Scientist: The target is a bacterial non-canonical purine NTP pyrophosphatase, and the binder is an antibody Fv.

Target sequence: MTNIVYATTNQGKFSEVQKLFAGHNMTIHSVAEYNVNIDVDETGTTLEENAILKAEAYRDAIRGDVIVLGDDTGVEIDALGGEPGIKVRRWKGYKMTDKEIITYAMKRLKDVPENKRTAQFRTVIAVAKRGVATRTFSGILPGRIVAEPHKYREEGLPFQPLFFATEYNQMLYQIHTLPMSEKLAQNIITHRERAVISAIPYLMSVI

Starting heavy chain (HC) and light chain (LC): VH: QVQLVQSGAEVKKPGASVKVSCKAFGYTFTEYIMHWVRQAPGQGLEWVGWINANNGNTNYAQKFQGRVTMTRDTSISTAYMELSRLRSDDTAVYYCARNRPYSFDLLIWGQGTMVTVSS VL: DIQMTQSPSSVSASVGDRVTIACRASESVDNMFNWYQQRPGKAPQLLIYAADDLESGVPSRFSGSGSGTDFTLTINSLQPEDFATYYCQQYRGLRLTFGGGTKLEIK

Where is the site?

Colleague: It spans the target's H150–E154 loop, the largely helical stretch from F164 to L178, and neighbours including E114, R144, V146 and Q186. Numbering is sequential along each chain, and residues without HC or LC belong to the target. All structures and outcomes here are computed rather than measured.

Scientist: Taking the best design so far as the parent each time, how would you characterise the effect of LC D30L?

Colleague: Very unfavourable: predicted binding suffers greatly. LC D30 rests against Y152, but with leucine the complex cannot be modelled reliably. This CDR-L1 position may prefer a polar side chain. The starting design remains the parent.

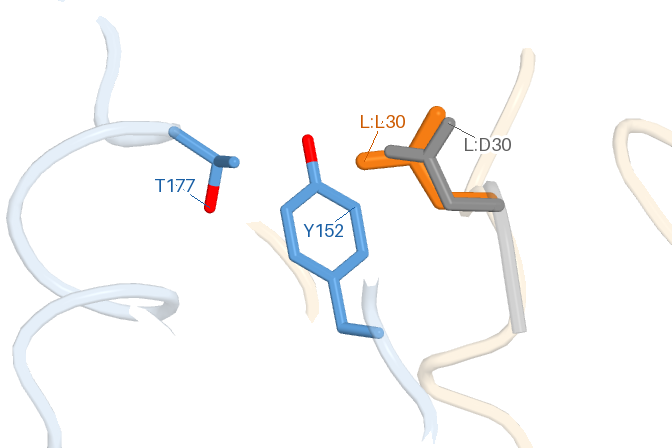
LC D30L is shown near Y152 and T177, with the old side chain gray, the new one orange and target residues blue. Only one of the repeated predictions is pictured each time, with dashes for its possible hydrogen bonds; the description keeps to bonds found in a majority of the models.

Scientist: Should HC T58S be avoided?

Colleague: Not necessarily; it is predicted to be neutral. Both residues hydrogen-bond to Q186 through their backbone, so threonine's methyl group probably adds little. The parent stays.

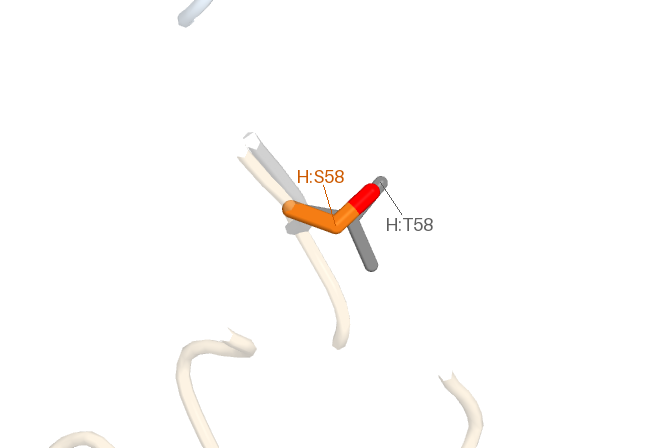
HC T58S is shown with no target residue close enough to draw.

Scientist: Does the design with HC A53T, LC D30K, LC N31D and LC G93Y outperform the parent?

Colleague: No, it is predicted to underperform and is dropped. LC Y93 lies against L178 and P179, which glycine only grazes, and HC T53 newly brushes N169. But LC K30 only skims Y152 and T177, and LC D31 keeps just a faint contact with K151. HC N52 gains a hydrogen bond to E167, while the backbone bonds from HC T58 to Q186 and HC Y102 to Y173 disappear and LC M32 leaves Y152. No single edit can be blamed.

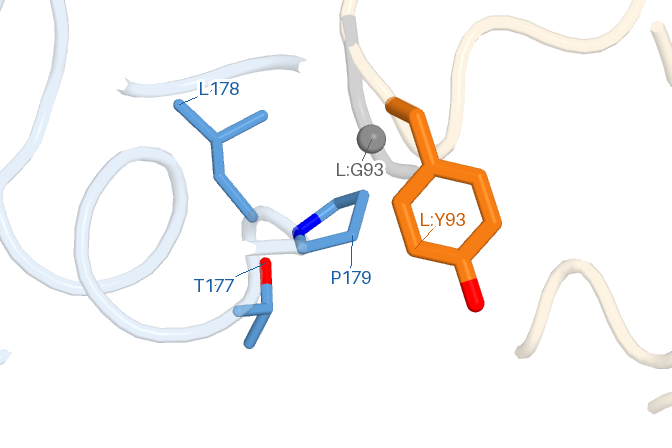
LC G93Y is shown with target T177, L178 and P179.

Scientist: Is the design with HC N57P and HC Y102F a tighter or looser binder than the parent?

Colleague: Far looser in the predictions, with no dependable placement, so the parent stands. HC N57 hydrogen-bonds to the Q186 backbone, which proline's side chain cannot do. HC Y102, in CDR-H3, nestles among E114, V146, F164 and M171 and hydrogen-bonds to E114; phenylalanine keeps the ring but lacks the hydroxyl. Either loss could matter.

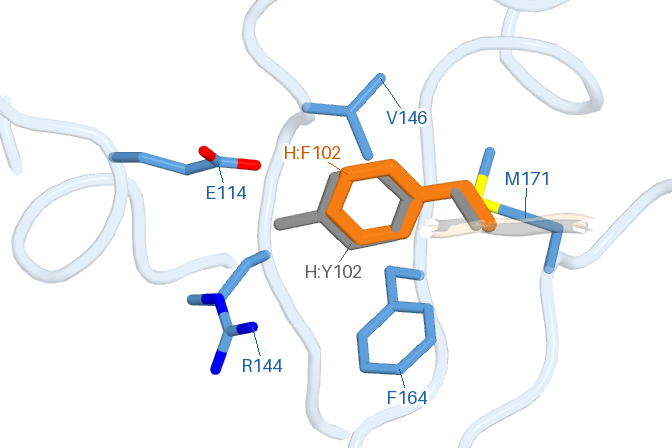
HC Y102F is shown with target E114, R144, V146, F164 and M171.

Scientist: What is the effect of LC M32L?

Colleague: Favourable: predicted binding improves, and this becomes the parent. Leucine keeps methionine's contacts with Y152 and Y173 but gives up T177, which now meets LC R92 and hydrogen-bonds to the LC G93 backbone. The shorter hydrophobic side chain may suit the tyrosines while letting CDR-L3 approach.

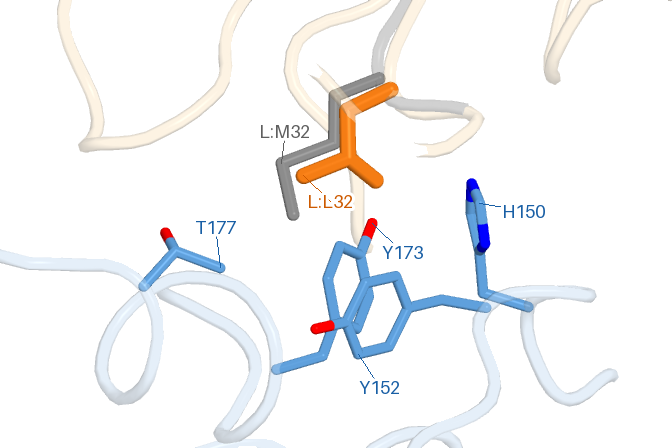
LC M32L is shown with target H150, Y152, Y173 and T177.

Scientist: Should the combination of HC T58H, HC Y102F, LC Y91K and LC L94H be avoided?

Colleague: Yes, computed binding drops sharply, and no credible complex emerges. In the parent, which stays, HC T58 bonds to Q186, HC Y102 to E114 and R144, and LC Y91 to H150 and Y173, while LC L94 sits against Q170, Q174 and L178. Losing the tyrosine hydroxyls and leucine's hydrophobic surface is plausibly costly, but the effects cannot be separated.

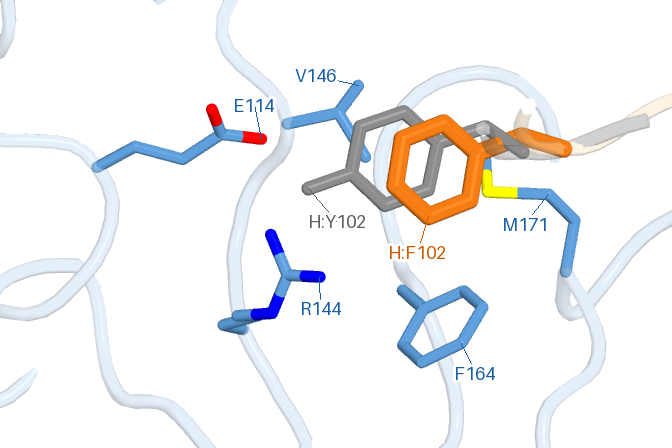
HC Y102F is shown among target E114, R144, V146, F164 and M171.

Scientist: Is it correct that HC I33S, HC N55T, HC T58H and HC Y102F together outperform the parent?

Colleague: No, the design is predicted to underperform badly, lacks a trustworthy structure and is discarded. The parent's HC I33 leans on N169, and HC N55 bonds to the E167 backbone; shorter side chains may not reach. Every design containing HC Y102F fails this way, suggesting that the hydroxyl matters, though that edit never appears alone.

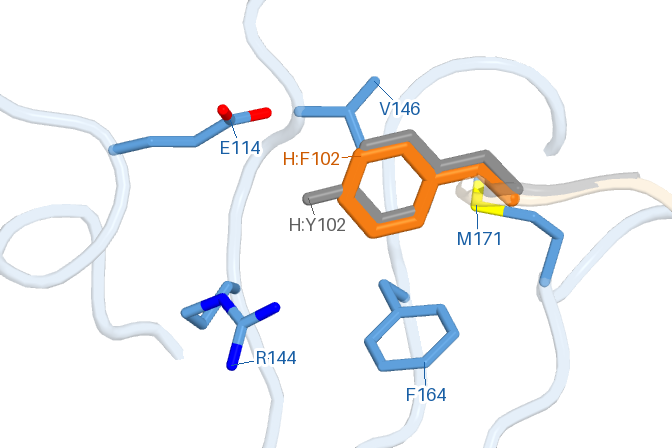
Target E114, R144, V146, F164 and M171 are drawn around HC Y102F.

Scientist: Do LC N31F and LC L94V make a tighter or looser binder?

Colleague: Neither; modelled affinity roughly matches the parent, which is retained. Phenylalanine presses against K151, where asparagine hardly reaches, and the LC A50 backbone gains a bond to that lysine. Valine keeps L178 but trades Q170 and Q174 for E182, and LC L32 loses Y152. Gains and losses may cancel.

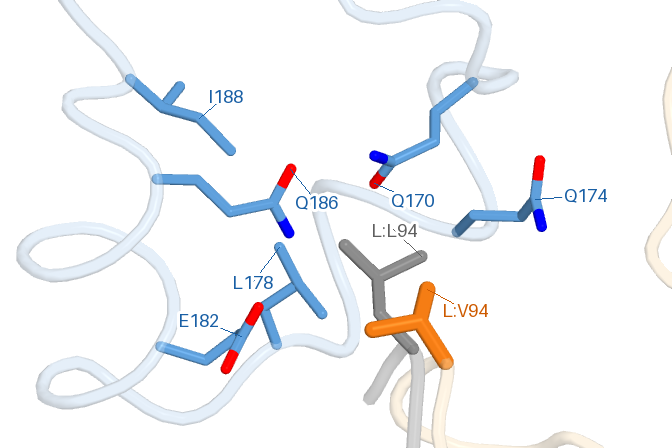
LC L94V is shown with target Q170, Q174, L178, E182, Q186 and I188.

Scientist: Characterise the effect of LC D30K with LC N31V.

Colleague: Favourable: binding is expected to improve, and both edits carry forward. Lysine keeps aspartate's contact with Y152, and valine turns a glancing contact with K151 into close packing. LC A50 also meets K151 and bonds to it through its backbone, while LC D53 loses its packing there. Valine may suit the hydrocarbon stem of K151. LC D30K also appears in an earlier, poorer design, so its value may depend on its companions.

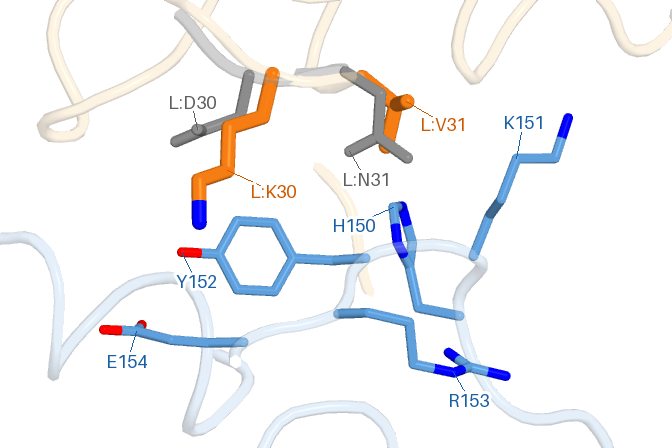
LC N31V and LC D30K are shown with target H150, K151, Y152, R153 and E154.

Scientist: Should the set HC N57D, HC P101Q, LC R92K and LC R95K be avoided?

Colleague: No, it boosts predicted binding and gives the new parent. LC K92 settles against T177, which the parent's arginine only brushes, HC Q101 newly grazes R144 and F164, and HC I33 gains Q170. Yet HC D57 loses asparagine's bond to the Q186 backbone, HC W50 leaves Q186, and LC K95 loses a faint contact with E182. These mixed changes do not clearly explain the gain.

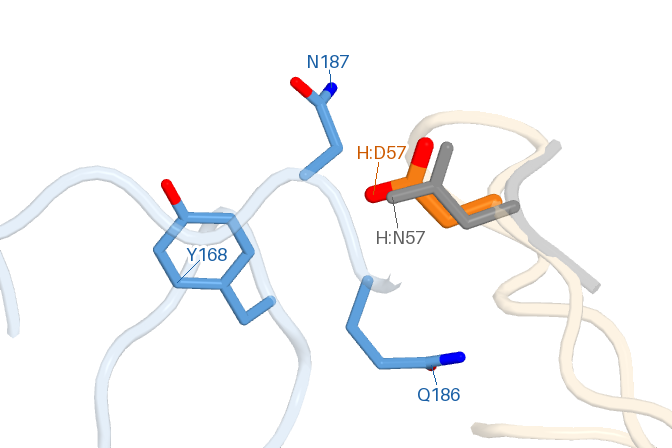
HC N57D is shown with target Y168, Q186 and N187.

Scientist: Does HC N59T with LC D52K outperform the parent?

Colleague: No, it underperforms in the predictions and is set aside. Threonine scarcely reaches Q186, to which HC N59 hydrogen-bonds. LC D52K reverses a charge and removes a salt bridge to K151. A new salt bridge from LC K95 to E182 apparently fails to compensate.

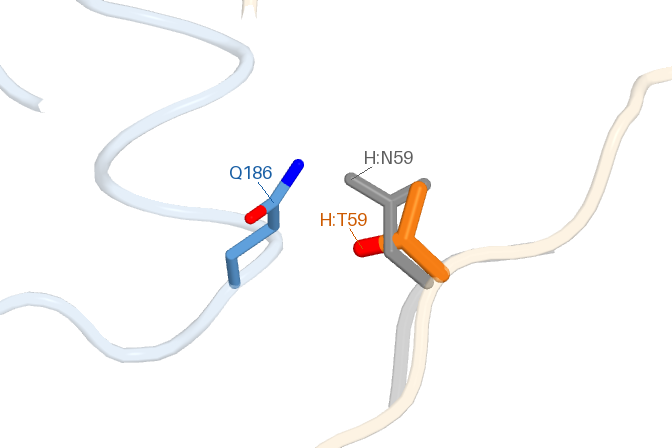
HC N59T is shown with target Q186.

Scientist: Is binding tighter or looser with HC N54Y, HC T58Y, LC Y91W and LC L94S?

Colleague: Looser, as modelled, so the parent is unchanged. HC Y54 lies against E167 but loses asparagine's bonds to the T166 and E167 backbone. Likewise, LC W91 contacts Y173 and Q174 without tyrosine's bond to Y173. LC S94 swaps leucine's packing for a bond to Q170, and HC position 58 stays marginal to Q186. Added bulk may be a poor substitute for well-placed hydrogen bonds, though no edit is isolated.

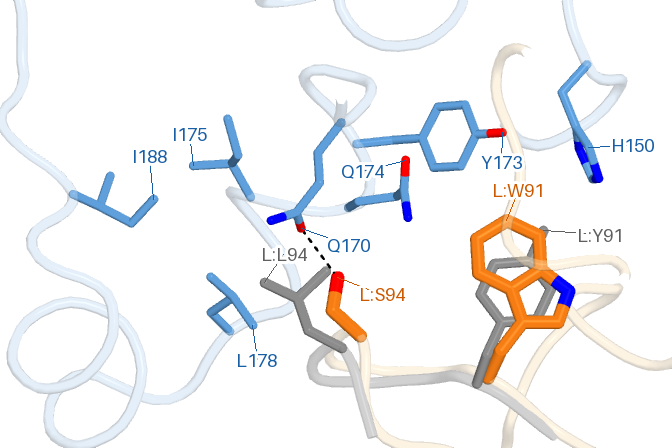
LC L94S and LC Y91W are shown with target residues including H150, Q170, Y173, Q174 and L178.

Scientist: How does HC F104N affect binding?

Colleague: It is neutral: predicted binding is essentially unaltered, and the parent stays. Phenylalanine rests on Q170, whereas asparagine hydrogen-bonds to it. LC Y91 gains Q174 as HC I33 loses Q170. This glutamine seems to accept either kind of partner.

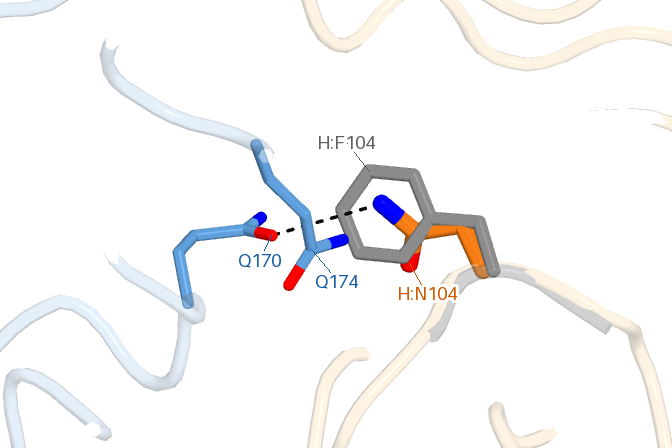
HC F104N is shown with target Q170 and Q174.

Scientist: Should HC L107D be avoided?

Colleague: Yes, predicted binding falls steeply, so leucine stays. Neither residue makes lasting contact with the target, yet HC N59 loses its bond to Q186, HC F104 leaves Q170 and LC K92 leaves T177, despite some new packing elsewhere. The effect looks indirect: a charge here may disturb CDR-H3 or the pairing of the chains.

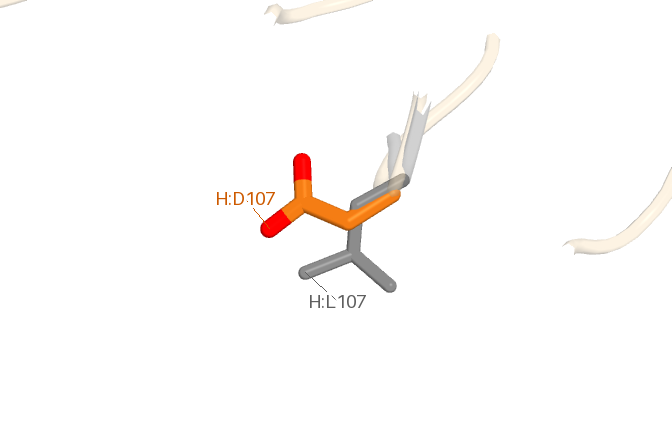
HC L107D is shown with no target residue near enough to appear.

Scientist: Is it correct that LC A50L with LC D52N outperforms the parent?

Colleague: No, it is expected to underperform by a wide margin. Leucine keeps alanine's contacts with K151 and adds H150, but asparagine reduces the K151 salt bridge to a hydrogen bond. Bonds form from HC T58 to Q186 and LC K30 to Y152, while HC N59 loses its bond to Q186, and HC I33 and HC F104 leave Q170. Both designs that remove LC D52 fare worse, so its charge probably matters, though leucine's bulk may contribute.

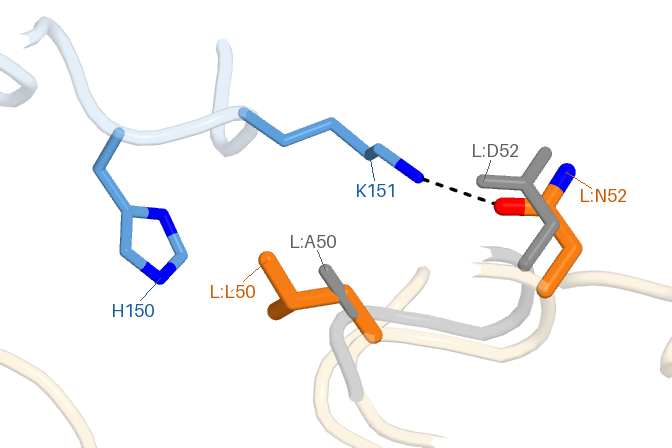
LC A50L and LC D52N are shown with target H150 and K151.

Scientist: Which design is best overall?

Colleague: The one carrying HC N57D and HC P101Q with LC D30K, LC N31V, LC M32L, LC R92K and LC R95K. It is predicted to bind far better than the start, with a confidently modelled interface.

Its sequences: VH: QVQLVQSGAEVKKPGASVKVSCKAFGYTFTEYIMHWVRQAPGQGLEWVGWINANNGDTNYAQKFQGRVTMTRDTSISTAYMELSRLRSDDTAVYYCARNRQYSFDLLIWGQGTMVTVSS VL: DIQMTQSPSSVSASVGDRVTIACRASESVKVLFNWYQQRPGKAPQLLIYAADDLESGVPSRFSGSGSGTDFTLTINSLQPEDFATYYCQQYKGLKLTFGGGTKLEIK

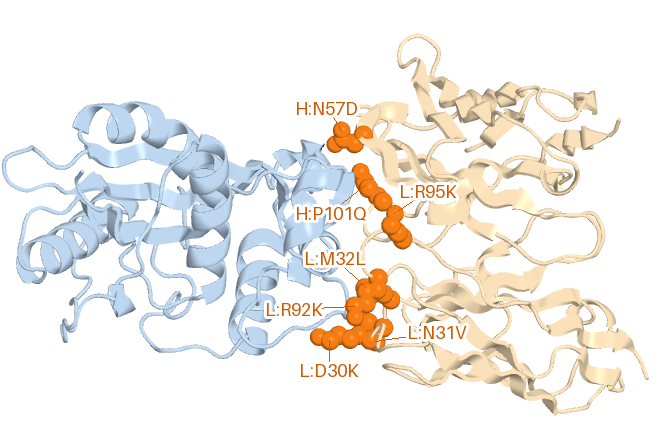
The whole final complex is shown with the target pale blue, the binder pale orange and side chains that differ from the start as orange spheres.

Scientist: What does this target want from a binder?

Colleague: On the heavy chain, the predictions favour tyrosine at HC 102, with its ring against V146, F164 and M171 and its hydroxyl available to E114 and R144. They also favour asparagines at HC 52, 54 and 55 to bond with the T166–Y168 backbone, and at HC 59 for Q186. HC 104 accepts phenylalanine or asparagine.

On the light chain, they favour leucine at LC 32 against Y152 and Y173, the only gain traced to a single edit. The K151–Y152 stretch suits LC K30 paired with LC V31, alongside small LC A50 and acidic LC D52 and LC D53. LC Y91 supplies a hydrogen bond to Y173, and LC L94 packing around L178, where valine is tolerated alongside LC N31F.

The predictions argue most directly against leucine at LC 30 and aspartate at HC 107. Less certainly, because those edits come in groups, they argue against removing the HC Y102 hydroxyl, the LC Y91 hydrogen bond or the LC D52 charge.